# Pairing a minibinder with a strand of an Actinidia C2 domain protein

Target, a C2 domain-containing protein from Actinidia: MFPYSLSSLQKGKMKMDEDDDELILHVAIRFAEGIDKDNMGADADQRTYQVFGWGRPDMEFHTQVVNGKPDPIWMMTFHMWMRDPWMWTHLHLEVVRTGSKSDPGSSSGTVLVGRAQIPLPREIGIAIGGKYNLVRHVKPISVVGCICVAMEITKKE

Starting minibinder, 85 residues: MEKFRVEVEKEDEDTLVARAYRIVEDGPDEELISVELDLNYPDAEGTQYLPLYFIDGDGNLRYAAVLARIEDDEITYKVRYESAN

In silico complex, binder last:
Amino acid sequence: MFPYSLSSLQKGKMKMDEDDDELILHVAIRFAEGIDKDNMGADADQRTYQVFGWGRPDMEFHTQVVNGKPDPIWMMTFHMWMRDPWMWTHLHLEVVRTGSKSDPGSSSGTVLVGRAQIPLPREIGIAIGGKYNLVRHVKPISVVGCICVAMEITKKE
Amino acid sequence: MEKFRVEVEKEDEDTLVARAYRIVEDGPDEELISVELDLNYPDAEGTQYLPLYFIDGDGNLRYAAVLARIEDDEITYKVRYESAN
């Protein structure tokens, strides 16, 4: 009987093979639903939305800006080399509103709508996905809609 | 000094893809990153924006913005390169 090494077991949750393999994270950003309800009114059809995402903070991606009527749809898939794969534990997503004529103070910048933190797939070749709650981390903490996302990790050929 | 190219193409009836490559003298060009857009919406007209962020061979973060226009099954596009913010 051999003892388990905690460092081996803990790092093994992302361990798909030996070091040096190149891994690609595939992220599909599909759509969001039920977002930004606090900014209702006459300018609802003028709202535009964008998603920012990362697996590690220095490797960010973003979608194009889309209209949010009735809900924002992006349908974009990103394929990213997972440099230093042990640093990748979650996909972090931020949904932002990129402008509104009824909100002149934010016309030059983005306004955070909500965040999601989604654990990465545990195995190569196993896709995960679905709808994930978007949360605003201000007091009180609230769910502000959801985002539909899918992910898979594969080896680079 | 590295050279890059971006190709934009329609892979399926419903998929627009942008790929960034590093141009290599001693073999096939190396794909760095790609982004796909599903065009399976009614009336996918106008300009589509496909951002490509990648790390070049010197370790510098690079950004290519692809603005693509699809008309009558023809794709025209512009690529703008700049340092990422």
């Amino acid at each position: 009987m051999f003892p388990y090494s905690l460092s081996s077991l803990q790092k093994g949750k992302m361990k798909m093979d030996e070091d040096d393999d190149e891994l690609i994270l595939h992220v599909a950003i599909r759509f969001a639903e039920g977002i930004d309800k606090d900014n209702m009114g006459a300018d609802a059809d003028q709202r535009t939305y964008q998603v920012f995402g990362w697996g590690r903070p220095d490797m960010e991606f973003h979608t194009q800006v889309v209209n949010g009527k009735p809900d924002p749809i992006w349908m974009m898939t990103f394929h990213m080399w997972m440099r230093d794969p042990w640093m990748w534990t979650h996909l972090h997503l931020e949904v932002v509103r990129t402008g509104s004529k009824s909100d002149p103070g934010s016309s030059s910048g983005t306004v955070l709508v909500g965040r999601a933190q989604i654990p990465l797939p545990r195995e190569i070749g196993i896709a995960i996905g679905g709808k994930y709650n978007l949360v605003r981390h201000v007091k009180p903490i609230s769910v502000v809609g959801c985002i539909c996302v899918a992910m898979e990790i594969t080896k680079k050929e | 000094m590295e050279k890059f190219r971006v190709e934009v193409e329609k892979e399926d009836e419903d998929t627009l893809v942008a790929r960034a490559y590093r141009i290599v003298e001693d073999g096939p060009d190396e794909e760095l990153i790609s982004v796909e857009l599903d065009l399976n919406y009614p009336d996918a007209e106008g300009t589509q924006y496909l951002p490509l962020y990648f790390i070049d061979g010197d370790g510098n973060l690079r950004y290519a913005a692809v603005l693509a226009r699809i008309e009558d099954d023809e794709i025209t596009y512009k690529v703008r390169y700049e340092s990422a913010n």

The site has two parts. Binder strand 3 runs alongside a target strand, with backbone hydrogen bonds joining binder S34, E36 and D38 to target H79, T77 and M75, respectively. Nearby, binder strand 4 meets target H62 and Q64 through Q48, Y49, P51 and Y53.

All structures and effects described here come from computation, and none has been checked by experiment. Each variant carries swaps in the binder and is compared with the parent, the best design up to that point.

## S34A and L37M

Binder S34 pairs through its backbone with target H79, while L37 only grazes target Q64 and W74 to M76. Together, the swaps are expected to reduce affinity sharply.

The variant has no reliable binding pose, so there are no new contacts to read. Alanine can make the same backbone bonds as serine, and the cause is unclear.

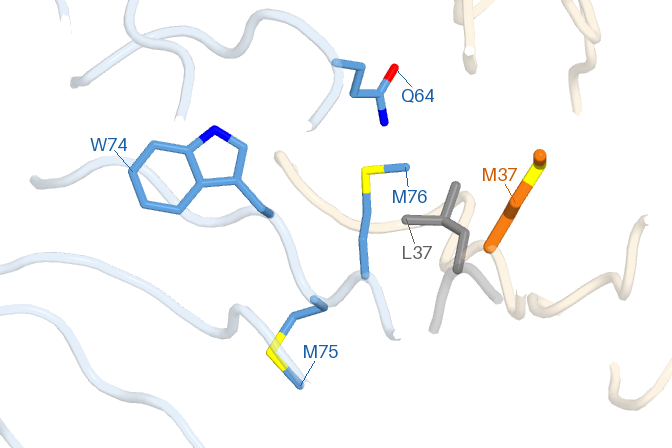
L37M near target Q64, W74, M75 and M76, overlaid on the parent's pose, with the old side chain gray, the new one orange and target residues blue. Throughout, dashed lines are the polar contacts of just the one model drawn; the description keeps to bonds found in a majority of the models.

## V35I and E36Q

Binder V35 rests against target F78. E36 pairs with the backbone of target T77, and both hydrogen-bonds to and lies against H79. The combination is computed to be strongly unfavorable.

No dependable complex emerges. Isoleucine adds a carbon and glutamine removes a charge, and either could disturb the middle of the paired strand.

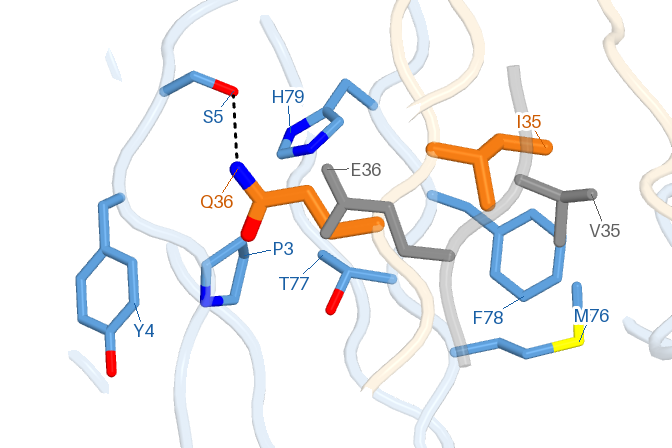
V35I and E36Q, with target M76 to H79 and P3 to S5.

## L37M and D38E

Binder L37 has only glancing contacts, whereas D38 touches target M75 and pairs with its backbone. A large loss of affinity is predicted.

The binder's placement becomes uncertain. L37M has now appeared in two unfavorable variants, but never alone, so the longer acidic side chain at 38 is also a suspect.

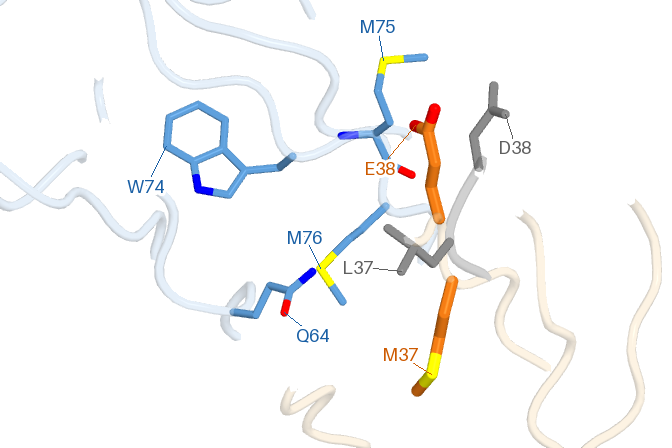
L37M and D38E on the parent's pose, beside target Q64, W74, M75 and M76.

## V35I and P51A

Binder V35 contacts target F78, and P51 sits against target H62. These swaps are expected to reduce affinity greatly.

Again the pose is unresolved. The recurrence of V35I suggests limited room beside F78, although removing the proline ring from H62 could also matter.

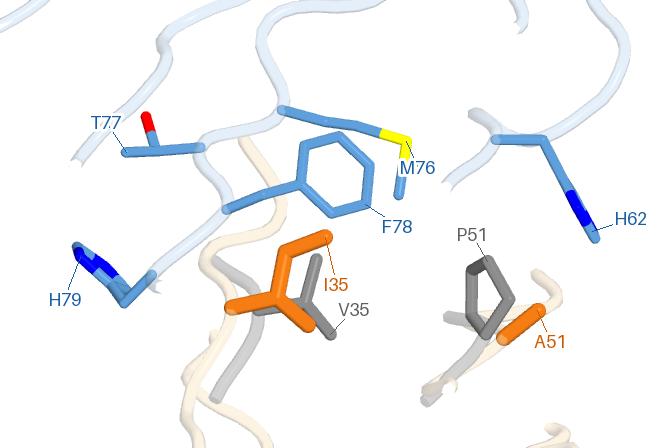
V35I and P51A on the parent's pose, with target H62 and M76 to H79.

## E36S and I55R

Binder E36 engages target T77 and H79, while I55, on strand 4, scarcely reaches target R83. The pair is expected to enhance affinity greatly, and this variant becomes the parent.

S36 keeps the backbone pairing and a hydrogen bond to H79, with less bulk. R55 hydrogen-bonds to the backbone of target P57 and lies against D58. Binder Y53 gains contact with target E60, and binder Y63 with target H62. A long, positive side chain plausibly suits this acidic patch, though the two swaps' contributions cannot be separated.

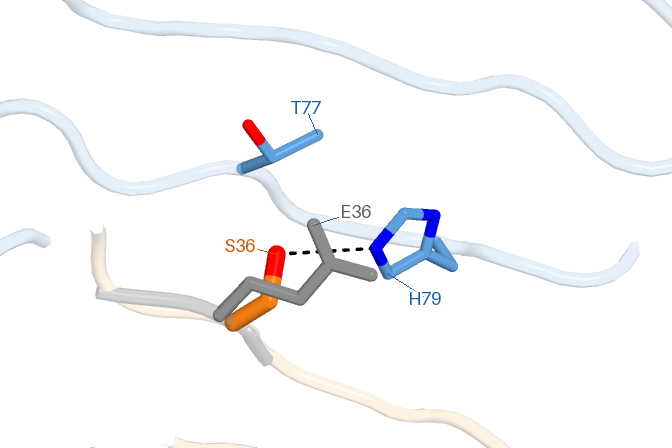
E36S beside target T77 and H79.

## S36T and R55I

Binder S36 bonds to target T77 and H79, and R55 reaches target P57 and D58. This pair is computed to be highly unfavorable.

T36 retains the backbone pairing but touches H79 without a hydrogen bond. I55 settles against target M59 and R83. Hydrophobic contact seems a poor substitute for the polar interactions, but both positions change, so neither is singled out.

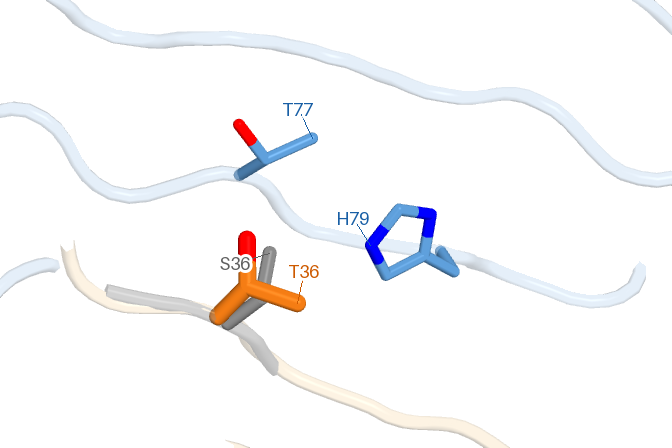
S36T beside target T77 and H79.

## S34N and Y41F

Binder S34 pairs with target H79, and the loop residue Y41 leans on target I73 and M75. Predicted affinity falls steeply.

No trustworthy pose is found. Asparagine is generally less suited to strands than serine, while phenylalanine lacks tyrosine's hydroxyl; either might contribute.

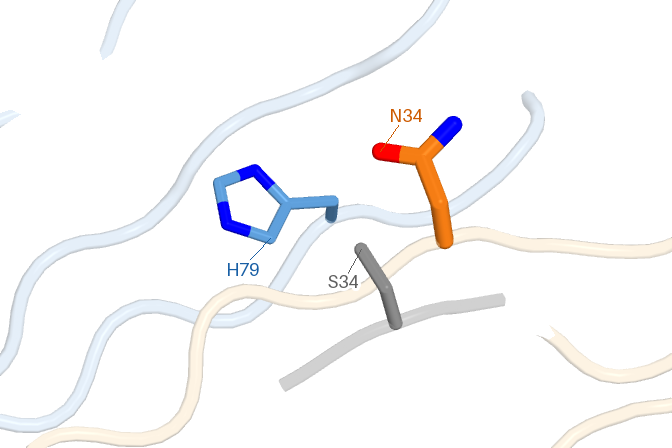
S34N on the parent's pose, next to target H79.

## E31D and D38E

Binder E31 makes a hydrogen bond involving backbone with target K156, and D38 pairs with target M75. The computed effect is strongly unfavorable.

Both swaps preserve charge, yet the binder has no settled position. With D38E in a second unfavorable variant, side-chain length at 38 may matter.

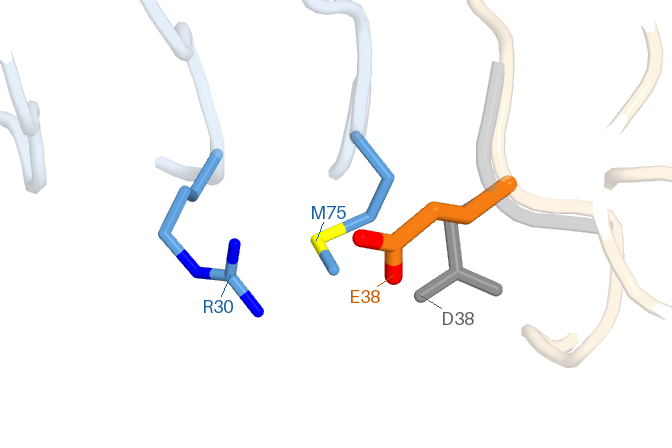
D38E with target R30 and M75.

## D38G and L61Y

Binder D38 both pairs with and touches target M75. Binder L61, on strand 5, brushes target E60. The swaps are expected to reduce affinity substantially.

G38 keeps the backbone bond but loses the side-chain contact, and Y61 meets target M59. Three other contacts disappear: binder I33 with target M80, binder Y53 with target H62, and binder R55 with target D58. The interface appears to loosen broadly, perhaps through glycine's flexibility or tyrosine's bulk.

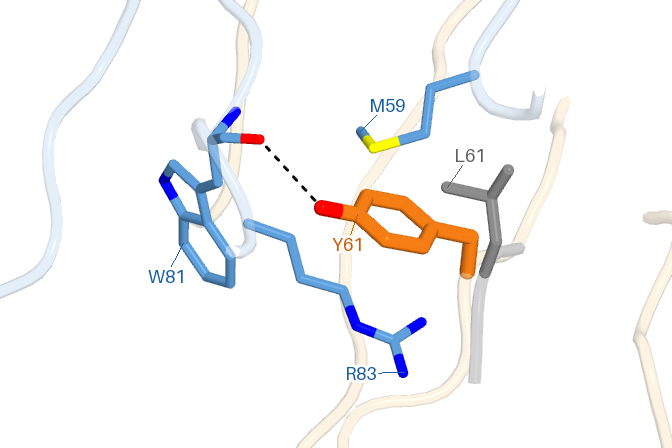
L61Y near target M59, W81 and R83, with the parent laid onto the variant's pose.

## I33R and Y49H

Binder I33 contacts target M80. Y49 hydrogen-bonds to target H62, and lies against Q64 with a backbone hydrogen bond there too. A major drop in affinity is expected.

The complex cannot be modelled with confidence. Arginine would put a charge against a hydrophobic methionine, a plausible cost, and the shorter histidine might miss H62.

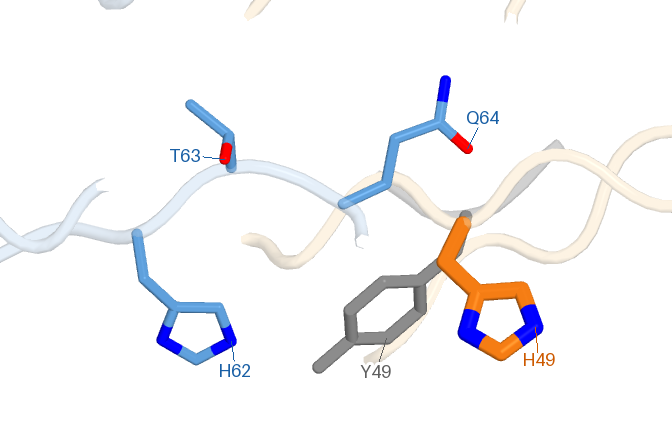
Y49H on the parent's pose, with target H62, T63 and Q64.

## E30Y and V35L

Binder E30 is barely in reach of target W81, and V35 rests on F78. This combination is computed to be very unfavorable.

It yields no reliable pose. Every enlargement of V35 has accompanied a large predicted loss, which fits a tight space, although the new tyrosine could be responsible here.

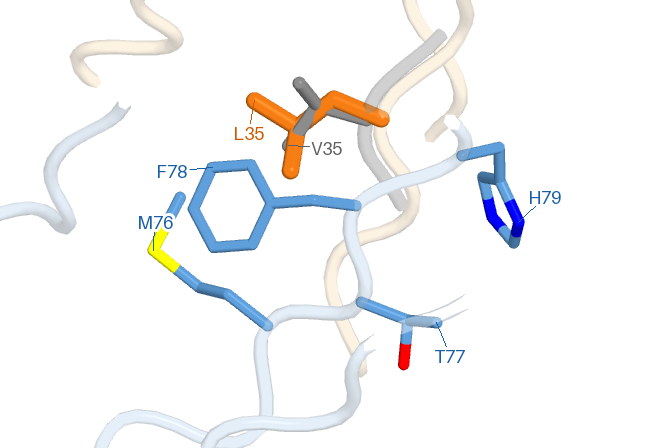
V35L beside target M76, T77, F78 and H79.

## E31P and L61R

Binder E31 bonds to target K156, and binder L61 makes only marginal contact with target E60. These swaps are expected to enhance affinity, giving a new parent.

P31 trades the K156 bond for contact with target W81, and R61 forms a salt bridge with E60. Both make chemical sense: proline rings often sit well against aromatic rings, and arginine supplies the complementary charge that leucine and tyrosine lack. Either or both may account for the gain.

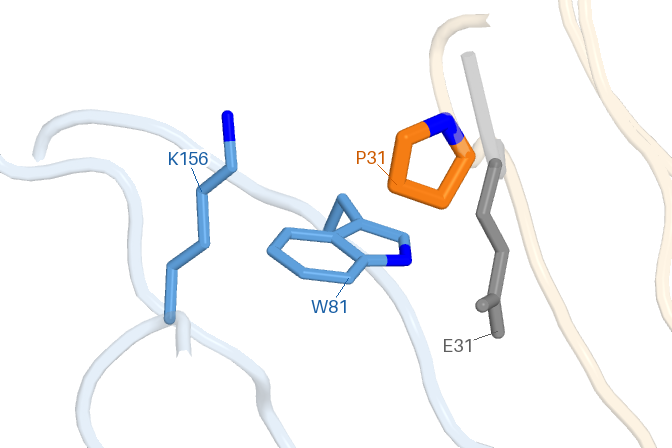
E31P with target W81 and K156.

## S34T and Y49S

Binder S34 pairs with target H79. In this parent, Y49 lies against target Q64 and makes a backbone hydrogen bond with it. Predicted affinity is essentially unchanged, and the parent stays.

T34 keeps the pairing and adds side-chain contact with H79, while S49 retains only the backbone bond. Hydrogen bonds from binder S36 to target H79 and binder Y53 to target H62 are lost. Gains may offset losses, or these bonds and the ring at 49 may contribute little.

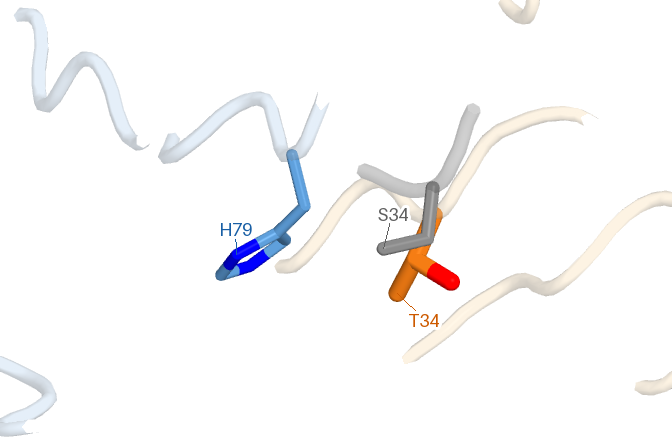
S34T next to target H79.

## Y41F and P51D

Binder Y41 now hydrogen-bonds to target Q64 besides touching I73 and M75, and P51 sits against target H62. The swaps are expected to reduce affinity markedly.

F41 retains only the M75 contact, and D51 hardly meets H62. Binder Y53 loses its hydrogen bond to H62, and binder R55 its bond to target P57. The Y53 bond was dispensable in the previous variant, so the lost hydroxyl at 41 or the weaker packing is a likelier cause.

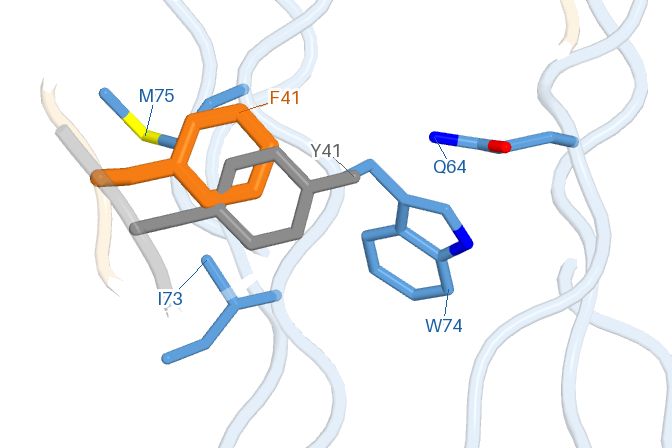
Y41F with target Q64, I73, W74 and M75.

## I33M and S34A

Binder I33 touches target M80, and S34 pairs with target H79. The change is computed to be favorable, and the variant becomes the parent.

M33 reaches both F78 and M80, probably helped by its longer, flexible side chain. A34 preserves the pairing and nestles against target H79 and W81. S34A was also in the unfavorable first variant, so that result may reflect L37M or the different parent.

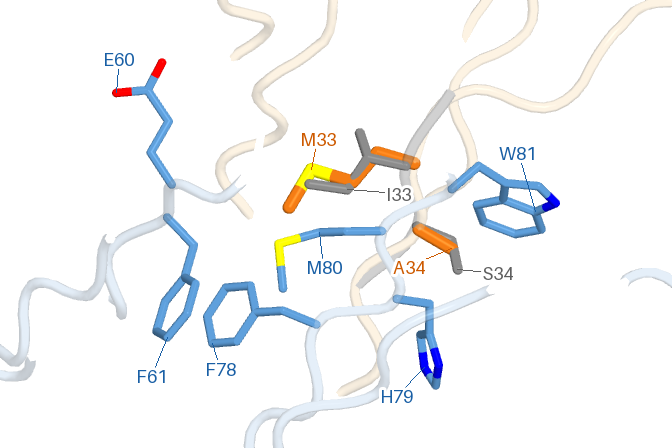
I33M and S34A among target E60, F61 and F78 to W81.

## M33V and A34V

Binder M33 spans target F78 and M80, while A34 pairs with H79 and touches H79 and W81. Introducing two valines is expected to reduce affinity severely.

No convincing pose remains. Valine may be too short at 33. Branching at 34 is a less persuasive explanation, since threonine was accommodated there.

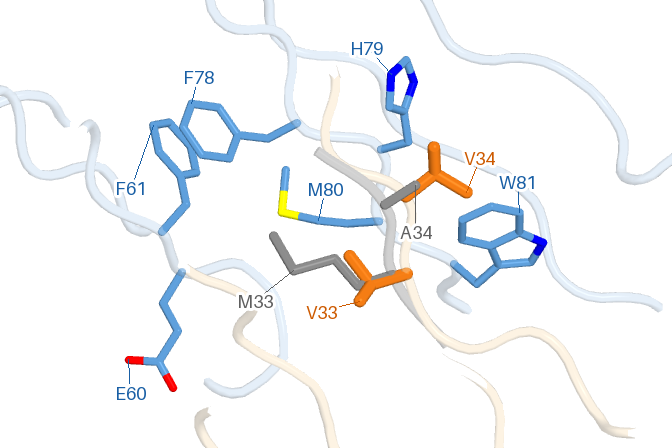
M33V and A34V on the parent's pose, with target E60, F61 and F78 to W81.

## M33S and A34G

Binder M33 and A34 together cover target F78 through W81. The smaller replacements are computed to be strongly unfavorable.

The binding position is again undefined. Serine and glycine would remove much of the nonpolar surface facing this patch, and glycine may also destabilize the strand.

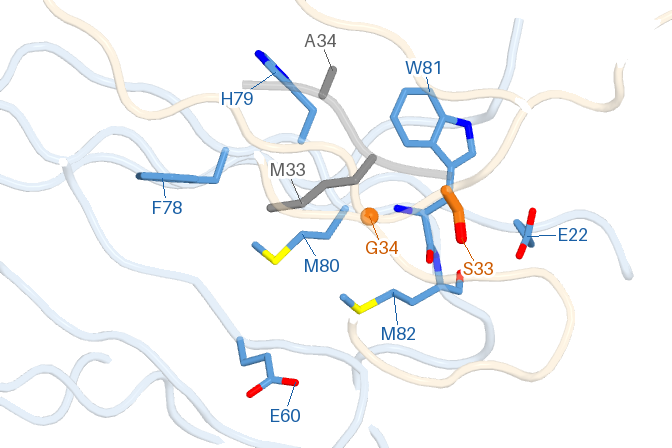
M33S and A34G on the parent's pose, with target E22, E60 and F78 to M82.

## The resulting design

The best design overall is the I33M and S34A variant, which also carries E36S, I55R, E31P and L61R. Its interface is modelled with confidence, and its expected affinity is far above that of the starting design.

Final sequence: MEKFRVEVEKEDEDTLVARAYRIVEDGPDEPLMAVSLDLNYPDAEGTQYLPLYFRDGDGNRRYAAVLARIEDDEITYKVRYESAN

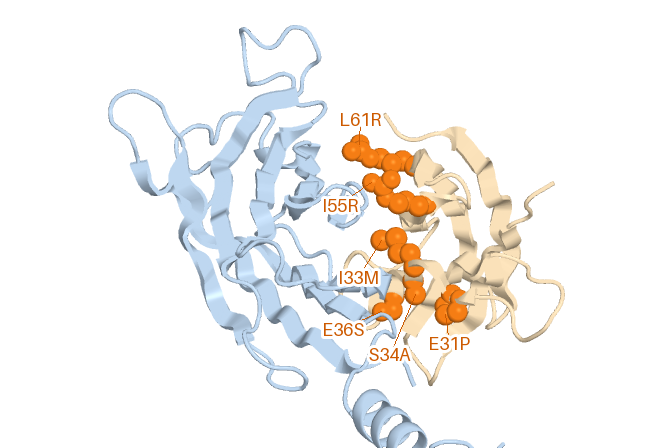
The whole final complex, with the target pale blue, the binder pale orange and side chains that differ from the start as orange spheres.

## What this target wants from a binder

The predictions favor a paired strand, with binder positions 34, 36 and 38 bonding to the backbone of target H79, T77 and M75. Its preferred side chains are compact: alanine at 34, valine at 35, serine at 36 and aspartate at 38. Nonpolar methionine at 33 and proline at 31 cover target F78, M80 and W81.

Beside this strand, the predictions favor binder P51, Y53 and Y63 around target H62, and binder Y41 against target I73. Arginines at binder 55 and 61 suit the acidic stretch from target P57 to E60. Binder position 49 appears more forgiving.

Changes to avoid include enlarging binder 35 or 38, methionine at 37, glycine in the paired strand, short or charged residues at 33, and replacing Y41 or P51. Because every swap came with a partner, these cautions are inferences from combinations.